Side-chain swaps in an antibody Fv against a Patescibacteria nucleotidyltransferase

The starting design is an antibody Fv with these heavy and light chains: VH: QVQLVQSGAEVKKPGSSVKVSCKASGGSFSINSISWVRQAPGQGLEYLGWIIPLRDRTKYNEKFKGRVTITADKSTSTAYMELSSLRSEDTAVYYCARITYNRKKGEEMDYWGQGTMVTVSS VL: DVVMTQSPLSLPVTLGQPASISCRSSQSLLDDDGDSYLYWFQQRPGQSPRRLIYKASNRDSGVPDRFSGSGSGTDFTLKISRVEAEDVGVYYCMQQFESLSTFGQGTKLEIK

It sits against a nucleotidyltransferase from the Patescibacteria group, possibly one domain of the protein: MNEIIASFGKSLQRLEEVLQVQKTIIARDAAIQRFEFTVELAWKSIQQFLRVQNIVCRSPKQCLEEAFKFGLVADNPLWLKMMEDRNLTVHTYNEETAEKIYSHLKDYLEPLGELREKLEKTTG

In silico complex, binder last:
């Protein structure tokens, strides 16, 4: 559990860093790839934390619902939006979709950061 | 340093109720689930249910649904298990248990109360 | 309900000899994360239970290295390489594949 939470934090930091770099196609594509990885580690961190507390969830959507019920995350519509964007990155390879997803990534930093802080406080 | 201390032994008549307490010290109370497990004399362990105190979320073993109520008081860091309509078969040692993350060891650790003997006799 | 079945239920063993306890679940405990959610507990006479093994094969801190867990899916084994007098007690497997756990019947380990 500690290793996944640490990996989530590092991945989020790398996403934050690339979003500060001047936008190029390379920087955009790197940001989208870091976002994919960060979202995966986020819901896996949630999943492992909740199981210690007797809550079993087996999908990103289910784990977010259970995290909200537990009080681990706020009821923030950005969570659903980031899961939709993450799914689009898997199924879509075109310029229009990449630009749309990239334009959302800065908005996701706050809820992801809040989750990281919450997980670090609750595992201590 | 995490410690679970349970209330003392009780002798009860059939048809009455019992409420066992479990006071937690060390670690965060509200976010860690507390489980209740019982053991009849000479028998194995039987899970009753659990509570997550933060928002009072519970889950019960269906065998006991309707007779068992698990609650928590965050202000005193104490969980309670109440079993109603007692029968002689409810004679058992009742344990509370908690799994919490030990930050220094980087792993989950289990903690158990000392057990509370409940005797139901006519 | 996930039914956990232990074998043997009674295990007399000579001091210093190995012991092996089997646990079988009625359904796979292997989850999509690659872990099997099977746990082993020890209860010494007159004491509360204590977890020995988590997720099938991981020894808890402070548990002697003579204890080991193995298996995946539905079939699991707890082994004690050299039984010591302090190992007398009842051993339970438990699943946490579902949100409400269930225990095996227990295996009573005794010194011959």
């Amino acid at each position: 559990m500690n290793e996944i939470i640490a990996s989530f934090g590092k991945s989020l930091q790398r996403l934050e860093e690339v979003l500060q770099v001047q936008k190029t196609i390379i920087a955009r594509d790197a940001a989208i790839q870091r976002f994919e990885f960060t979202v995966e580690l986020a819901w896996k961190s949630i999943q492992q934390f909740l199981r210690v507390q007797n809550i079993v969830c087996r999908s990103p959507k289910q784990c977010l619902e259970e995290a909200f019920k537990f009080g681990l995350v706020a009821d923030n519509p950005l969570w659903l939006k980031m899961m939709e964007d993450r799914n689009l990155t898997v199924h879509t390879y075109n310029e229009e979709t990449a630009e749309k997803i990239y334009s959302h990534l800065k908005d996701y930093l706050e809820p992801l950061g809040e989750l990281r802080e919450k997980l670090e406080k609750t595992t201590g | 340093q995490v410690q679970l201390v349970q209330s003392g032994a009780e002798v009860k008549k059939p048809g009455s109720s019992v409420k066992v307490s479990c006071k937690a010290s060390g670690g965060s109370f509200s976010i860690n689930s507390i489980s209740w497990v019982r053991q009849a004399p000479g028998q194995g362990l039987e899970y009753l249910g659990w509570i997550i105190p933060l928002r009072d979320r519970t889950k019960y073993n269906e065998k006991f649904k309707g007779r068992v109520t698990i609650t928590a008081d965050k202000s005193t860091s104490t969980a309670y298990m109440e079993l109603s309509s007692l029968r002689s078969e409810d004679t058992a040692v009742y344990y509370c248990a908690r799994i919490t993350y030990n930050r220094k060891k980087g792993e989950e650790m289990d903690y158990w109360g000392q057990g509370t003997m409940v005797t139901v006799s006519s | 309900d996930v039914v956990m079945t232990q074998s043997p239920l009674s295990l007399p063993v000579t001091l210093g000899q190995p012991a092996s306890i089997s646990c079988r679940s009625s359904q796979s405990l292997l989850d999509d994360d690659g872990d099997s959610y099977l746990y082993w507990f020890q209860q010494r006479p007159g004491q509360s239970p204590r977890r020995l093994i988590y997720k099938a094969s991981n020894r808890d801190s402070g548990v002697p290295d003579r204890f080991s867990g193995s298996g995946s899916g539905t079939d699991f084994t707890l082994k004690i390489s050299r039984v010591e007098a302090e190992d007398v007690g009842v051993y339970y497997c438990m699943q946490q594949f579902e949100s409400l756990s269930t225990f095996g019947q227990g295996t009573k380990l005794e010194i011959k």

All structures and changes in binding described here are computed, and none is measured. Binder residues carry H: or L: for the heavy or light chain, and target residues have no prefix. Numbering runs sequentially along each chain and follows no antibody scheme.

In the starting model, CDR-H1 hydrogen-bonds to Q53 and N54, where a target helix runs into a loop. CDR-H2 lies against I55 and F70, and CDR-H3 reaches V52 and both ends of the target chain. The light chain faces R51 and R58. Each mutant is built from and compared with the reference, meaning the best design so far.

1. If H:R57L and L:S99L are introduced, binding is predicted to weaken sharply. In the reference, H:R57 rests on I55 and forms a salt bridge with E66, despite the like charge of K69 nearby. L:S99 only grazes N54 and V56. The mutant has no reliable placement on the target. Leucine cannot pair with E66, which is a plausible cost, but either swap could be responsible.

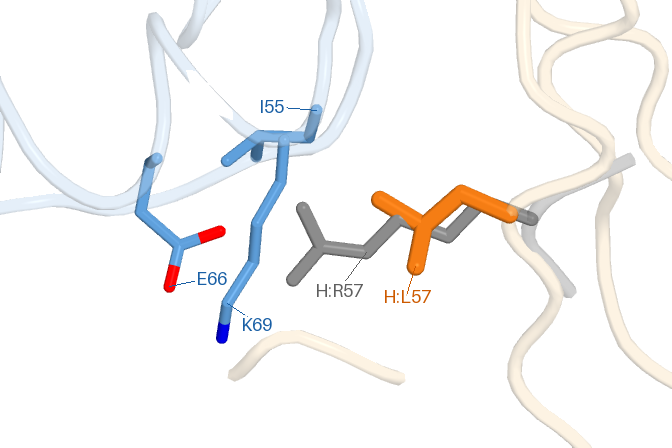
H:R57L beside I55, E66 and K69, with the old side chain gray, the new one orange and target residues blue. Dashes in these pictures mark polar contacts in a single prediction; the text goes by what most predictions agree on, which may be fewer bonds.

2. H:R103T, L:Y37V, L:F97L and L:E98Q in the binder: likely a far poorer binder than the reference, by prediction. Beforehand, H:R103 touches G124, the rings of L:Y37 and L:F97 lie against R51 and R58 respectively, and L:E98 brushes V56. Aromatic faces suit arginine's flat charged group, so removing them may hurt, but the mutant's pose is too uncertain to tell.

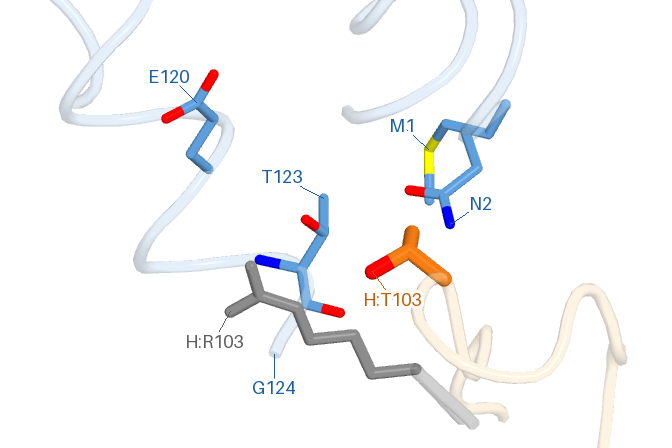
H:R103T overlaid on the reference pose, near E120, T123 and G124.

3. As for H:L54A with L:Q96E, the binder ends up with much weaker predicted binding. H:L54 normally leans on F70, and L:Q96 hydrogen-bonds to R51 and N54. No trustworthy pose emerges. Alanine presumably covers less of F70, while glutamate lacks the amide hydrogens that glutamine can donate to the R51 backbone.

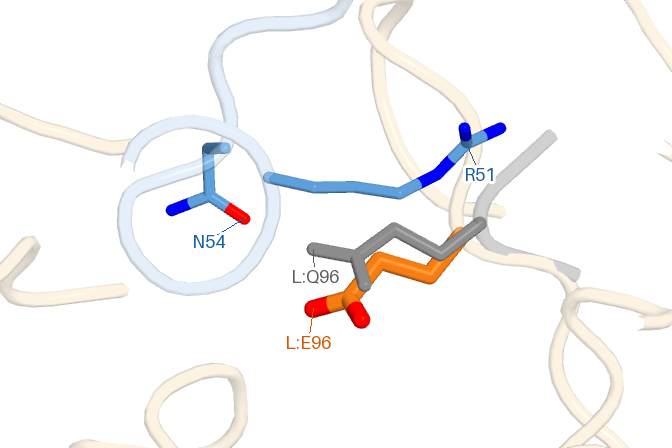
L:Q96E overlaid on the reference pose, with R51 and N54.

4. It seems from the model that the H:R55G, H:E107P mutant binds far less strongly than the reference. H:R55 hydrogen-bonds to the F68 backbone and lies on F70, whereas H:E107 has no lasting contact. The mutant cannot be placed with confidence. Glycine gives up the arginine's reach toward this helix end, and proline may also distort CDR-H3.

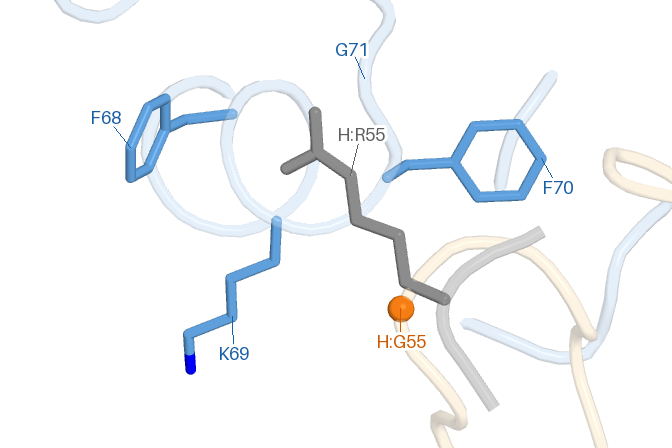
H:R55G next to F68, K69, F70 and G71.

5. If H:I31Y and L:Q96H are introduced, binding is expected to improve. H:Y31 keeps the isoleucine's contacts with F70 and T122 and extends to K118, adding packing and a hydrogen bond. L:H96 preserves the glutamine's hydrogen bonds while its ring settles against R51 and N54. Both appear to add contact without giving up polar interactions, and neither can be credited alone. This mutant becomes the reference.

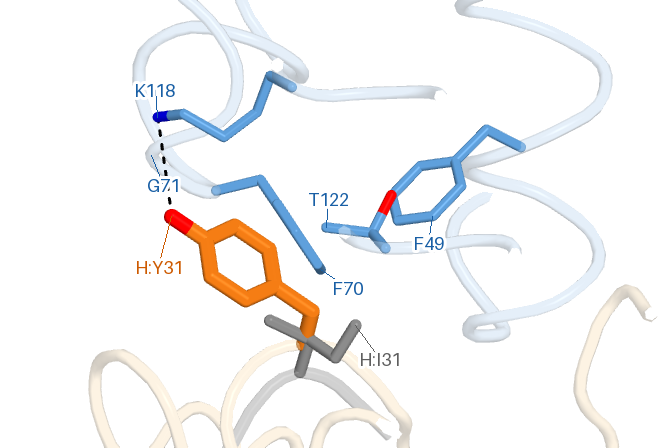
H:I31Y among F49, F70, K118 and T122.

6. H:Y31I and L:H96N in the binder: predicted to be a far poorer binder than the reference. No dependable pose is found. Reverting H:Y31 removes the side chain that reaches K118, but the starting design docks with isoleucine there and differs from this mutant only at L:96. That points to asparagine, perhaps too short to bridge R51 and N54 as glutamine and histidine do.

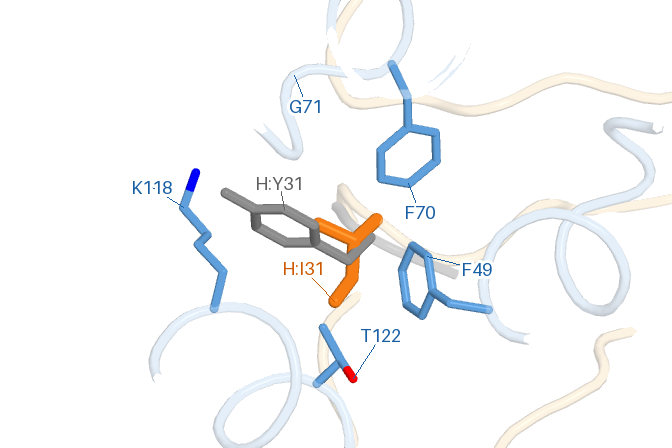
H:Y31I with F70, K118 and T122.

7. As for H:S35A with L:Y37F, the binder ends up binding worse in the model. Each swap removes a hydroxyl. H:A35 loses the serine's faint touch on N54, while L:F37 still lies on R51. Elsewhere, the H:Y31 hydrogen bond to K118 and the L:D31 salt bridge to R58 disappear. New links from L:D33 to K44 and from the H:Y101 backbone to G124 apparently do not compensate.

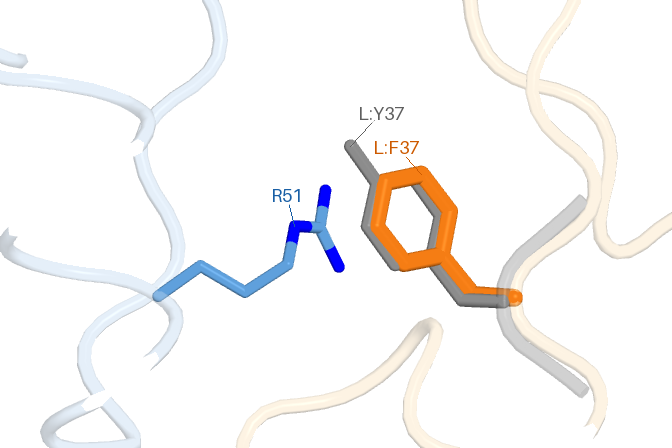
L:Y37F beside R51.

8. It seems that the L:K55F, L:S99L mutant binds much less strongly than the reference, as computed. L:F55 in CDR-L2 gains contact with R51, and L:L99 only skims N54, I55 and V56. However, L:D31 lets go of R58 and L:H96 loses its backbone hydrogen bond to R51. Disturbing this polar network may outweigh the gains, which also include H:Y31 on F49 and L:D33 pairing with K44.

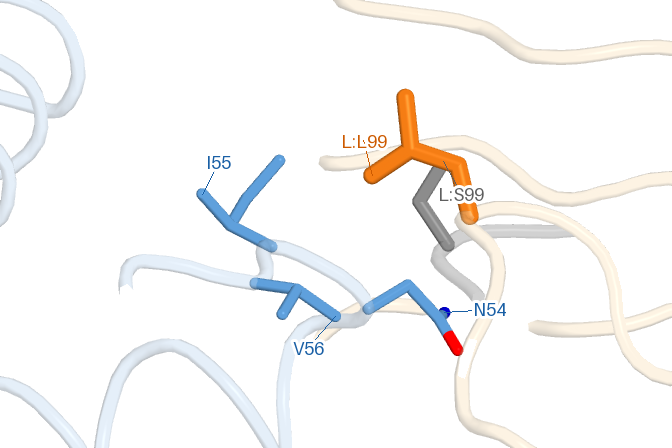
L:S99L along N54, I55 and V56.

9. If H:S33L and H:E107L are introduced, predicted binding falls steeply. H:S33 fits closely against Q53 and hydrogen-bonds to both Q53 and N54, while H:E107 hardly reaches N2. The mutant's position is unresolved. A bulky leucine with no hydroxyl probably suits the serine's polar niche badly, though the second swap may contribute.

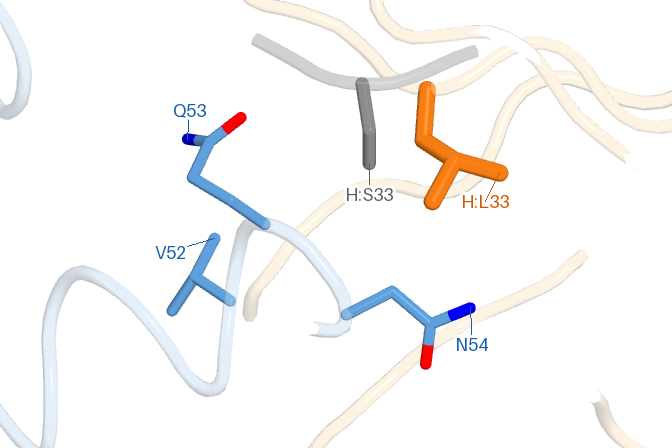
H:S33L facing V52, Q53 and N54.

10. H:I52V and H:Y101F in the binder: expected to be a better binder than the reference. H:V52 stays on F70 but leaves I55, as does H:W50. Where H:Y101 meets N2 and T123, H:F101 also reaches M1, Q48, F49 and V52, and its backbone bonds to that of G124. Without a hydroxyl to satisfy, the ring may sit more closely against this partly nonpolar surface. Both swaps carry forward.

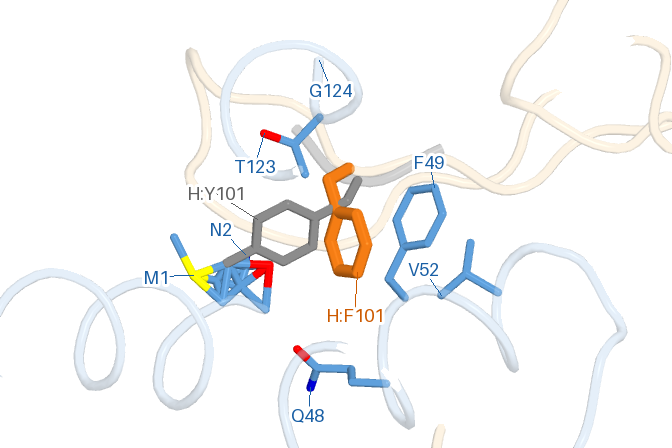
H:Y101F amid N2, Q48, F49, V52 and T123.

11. As for H:V52I with H:E107P, the binder ends up with weaker computed binding. H:I52 regains I55 and keeps F70, and H:107 trades a slight touch on N2 for one on M1. These contacts do not explain the decline. Proline may restrict CDR-H3 unfavorably, but its effect is not isolated.

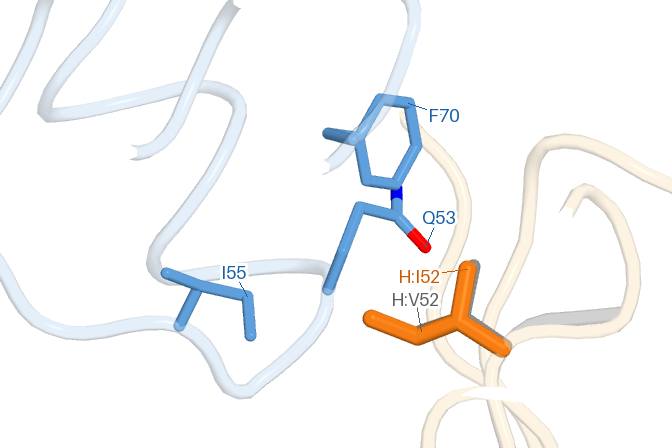
H:V52I near Q53, I55 and F70.

12. It seems that the H:S30D, H:I99V, H:T100L, L:F97Y mutant binds more strongly than the reference in the model. Little changes locally: H:D30 and H:L100 make no persistent contact, H:V99 still meets V52, and L:Y97 retains the backbone bonds to R51 and R58 and the packing against R58. H:R103 gains a backbone bond to G124, suggesting a subtle repositioning of CDR-H3. All four swaps enter the reference.

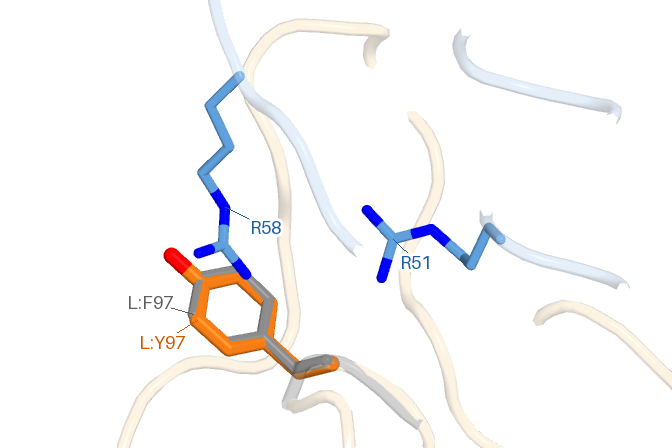
L:F97Y with R51 and R58.

13. If H:Y31T, H:R103S, L:Y97L and L:S101L are introduced, binding is predicted to weaken greatly. H:T31 misses K118, and L:L97 keeps its backbone bonds but no longer lies against R58. H:S103 holds T123 and G124 yet loses E120, while H:F101 slips from I5, Q48 and G124. L:L101 merely brushes N54. The smaller side chains seem to cost more than new bonds from L:Y37 to R51 and L:E98 to R58 return.

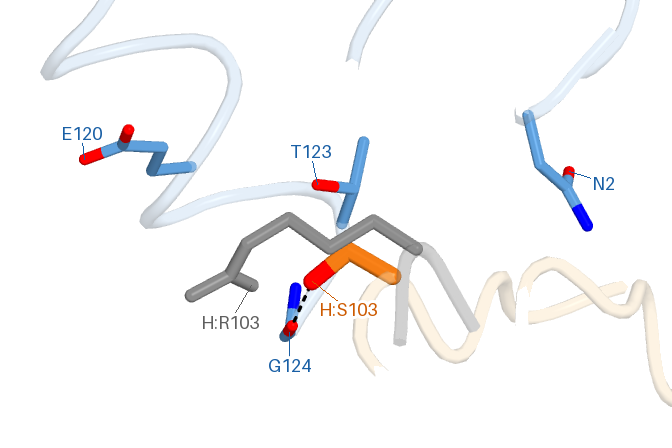
H:R103S beside E120, T123 and G124.

14. H:Y31T, H:D56G, H:F101Y and H:R103T in the binder: modelled as a poorer binder than the reference. K118 is again out of reach, and H:56 has no steady contact in either form. H:Y101 hydrogen-bonds to Q48 but leaves T123 and G124. H:T103 touches I5 and T123 without the arginine's hydrogen bonds to the target backbone. A looser hold on the C-terminal stretch is a reasonable explanation.

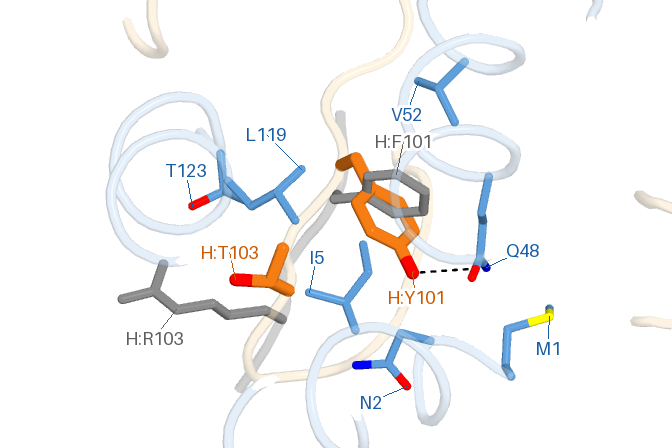
H:F101Y and H:R103T with N2, I5, Q48, V52 and T123.

15. As for H:V52I with H:L54T, the binder ends up binding far worse by prediction. H:I52 picks up I55 again, but H:T54 scarcely reaches F70, where leucine covers both F70 and G71. Neighboring H:R55 also loses its bond to the F68 backbone. Together with mutant 3, this suggests that H:54 needs nonpolar bulk, although both cases involve a second swap.

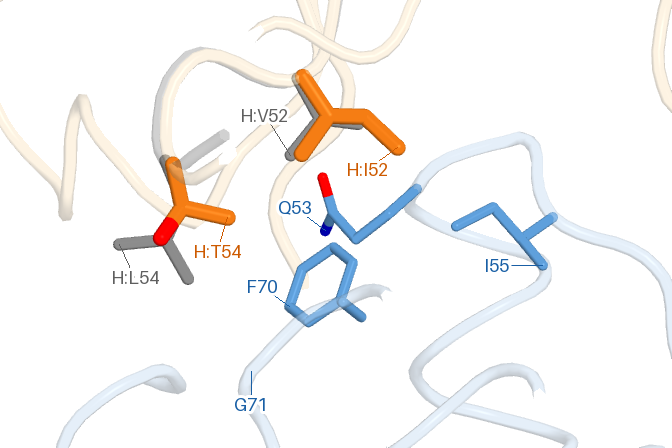
H:V52I and H:L54T near I55, F70 and G71.

16. It seems that the H:Y31T, H:F101Y mutant binds less strongly than the reference, as modelled. H:T31 keeps F70 and T122 but loses K118. H:Y101 retains only N2 and T123, and H:R103 releases T123. These two swaps from mutant 14 are therefore enough for a decline, probably because they reverse contact gains seen in mutants 5 and 10.

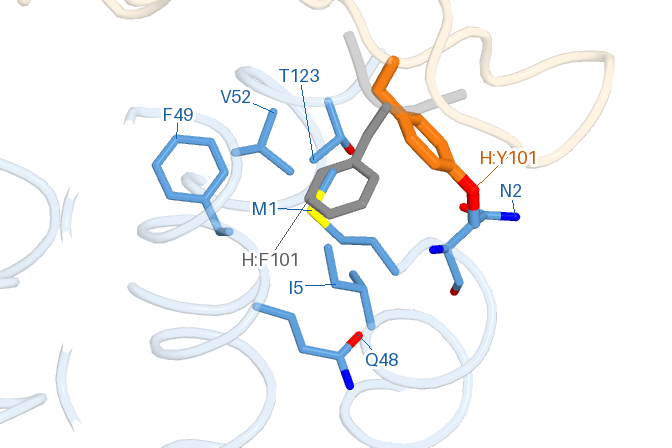
H:F101Y among N2, I5, Q48, V52 and T123.

17. If H:G106H and L:Y54R are introduced, binding is expected to stay about the same. H:106 goes from grazing M1 and N2 to grazing only N2, and framework position L:54 loses a faint touch on M1. Both are peripheral, which may explain the tolerance, although H:F101 and H:R103 shed some contacts. The reference is unchanged.

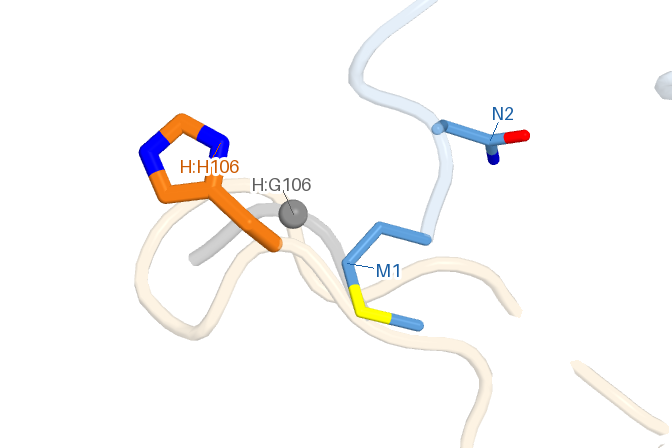
H:G106H beside M1 and N2.

The best design overall is mutant 12, which carries H:S30D, H:I31Y, H:I52V, H:I99V, H:T100L, H:Y101F, L:Q96H and L:F97Y. It is predicted to bind far better than the starting design, and its interface is modelled with confidence.

Its sequence is: VH: QVQLVQSGAEVKKPGSSVKVSCKASGGSFDYNSISWVRQAPGQGLEYLGWIVPLRDRTKYNEKFKGRVTITADKSTSTAYMELSSLRSEDTAVYYCARVLFNRKKGEEMDYWGQGTMVTVSS VL: DVVMTQSPLSLPVTLGQPASISCRSSQSLLDDDGDSYLYWFQQRPGQSPRRLIYKASNRDSGVPDRFSGSGSGTDFTLKISRVEAEDVGVYYCMQHYESLSTFGQGTKLEIK

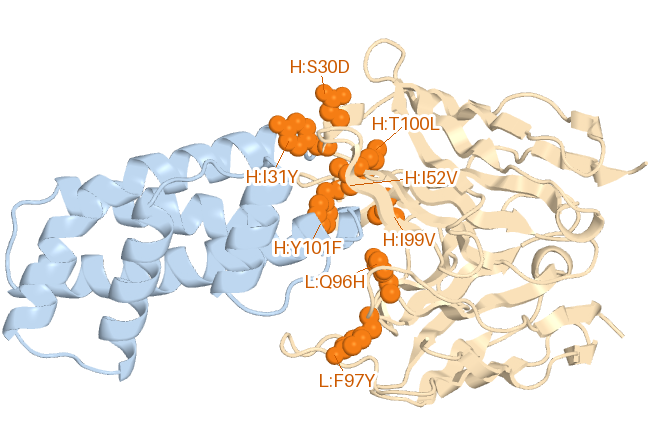
The final complex, with the target pale blue, the binder pale orange and side chains that differ from the start as orange spheres.

Because every mutant combines swaps, what this target wants at any single position is an inference. Around F70, the predictions favor a tyrosine at H:31 that also reaches K118, a compact valine at H:52 and a leucine at H:54. Arginines at H:55 and H:57 border this patch, bonding to the helix-end backbone and to E66. At Q53 and N54, they favor keeping the small polar H:N32, H:S33 and H:S35, with H:W50 alongside.

Where the target's chain ends approach V52, the predictions favor phenylalanine over tyrosine at H:101 and a long hydrogen-bond donor, arginine, at H:103. For R51 and R58, they favor the negative charge of L:D31, aromatic rings at L:37 and L:97, and a histidine at L:96 that both packs and hydrogen-bonds.

The predictions argue against shortening these contact residues, putting leucine beside N54 at H:33 or L:99, placing glutamate or asparagine at L:96, and possibly placing proline at H:107. Added packing fares best when the existing hydrogen bonds and salt bridges stay in place.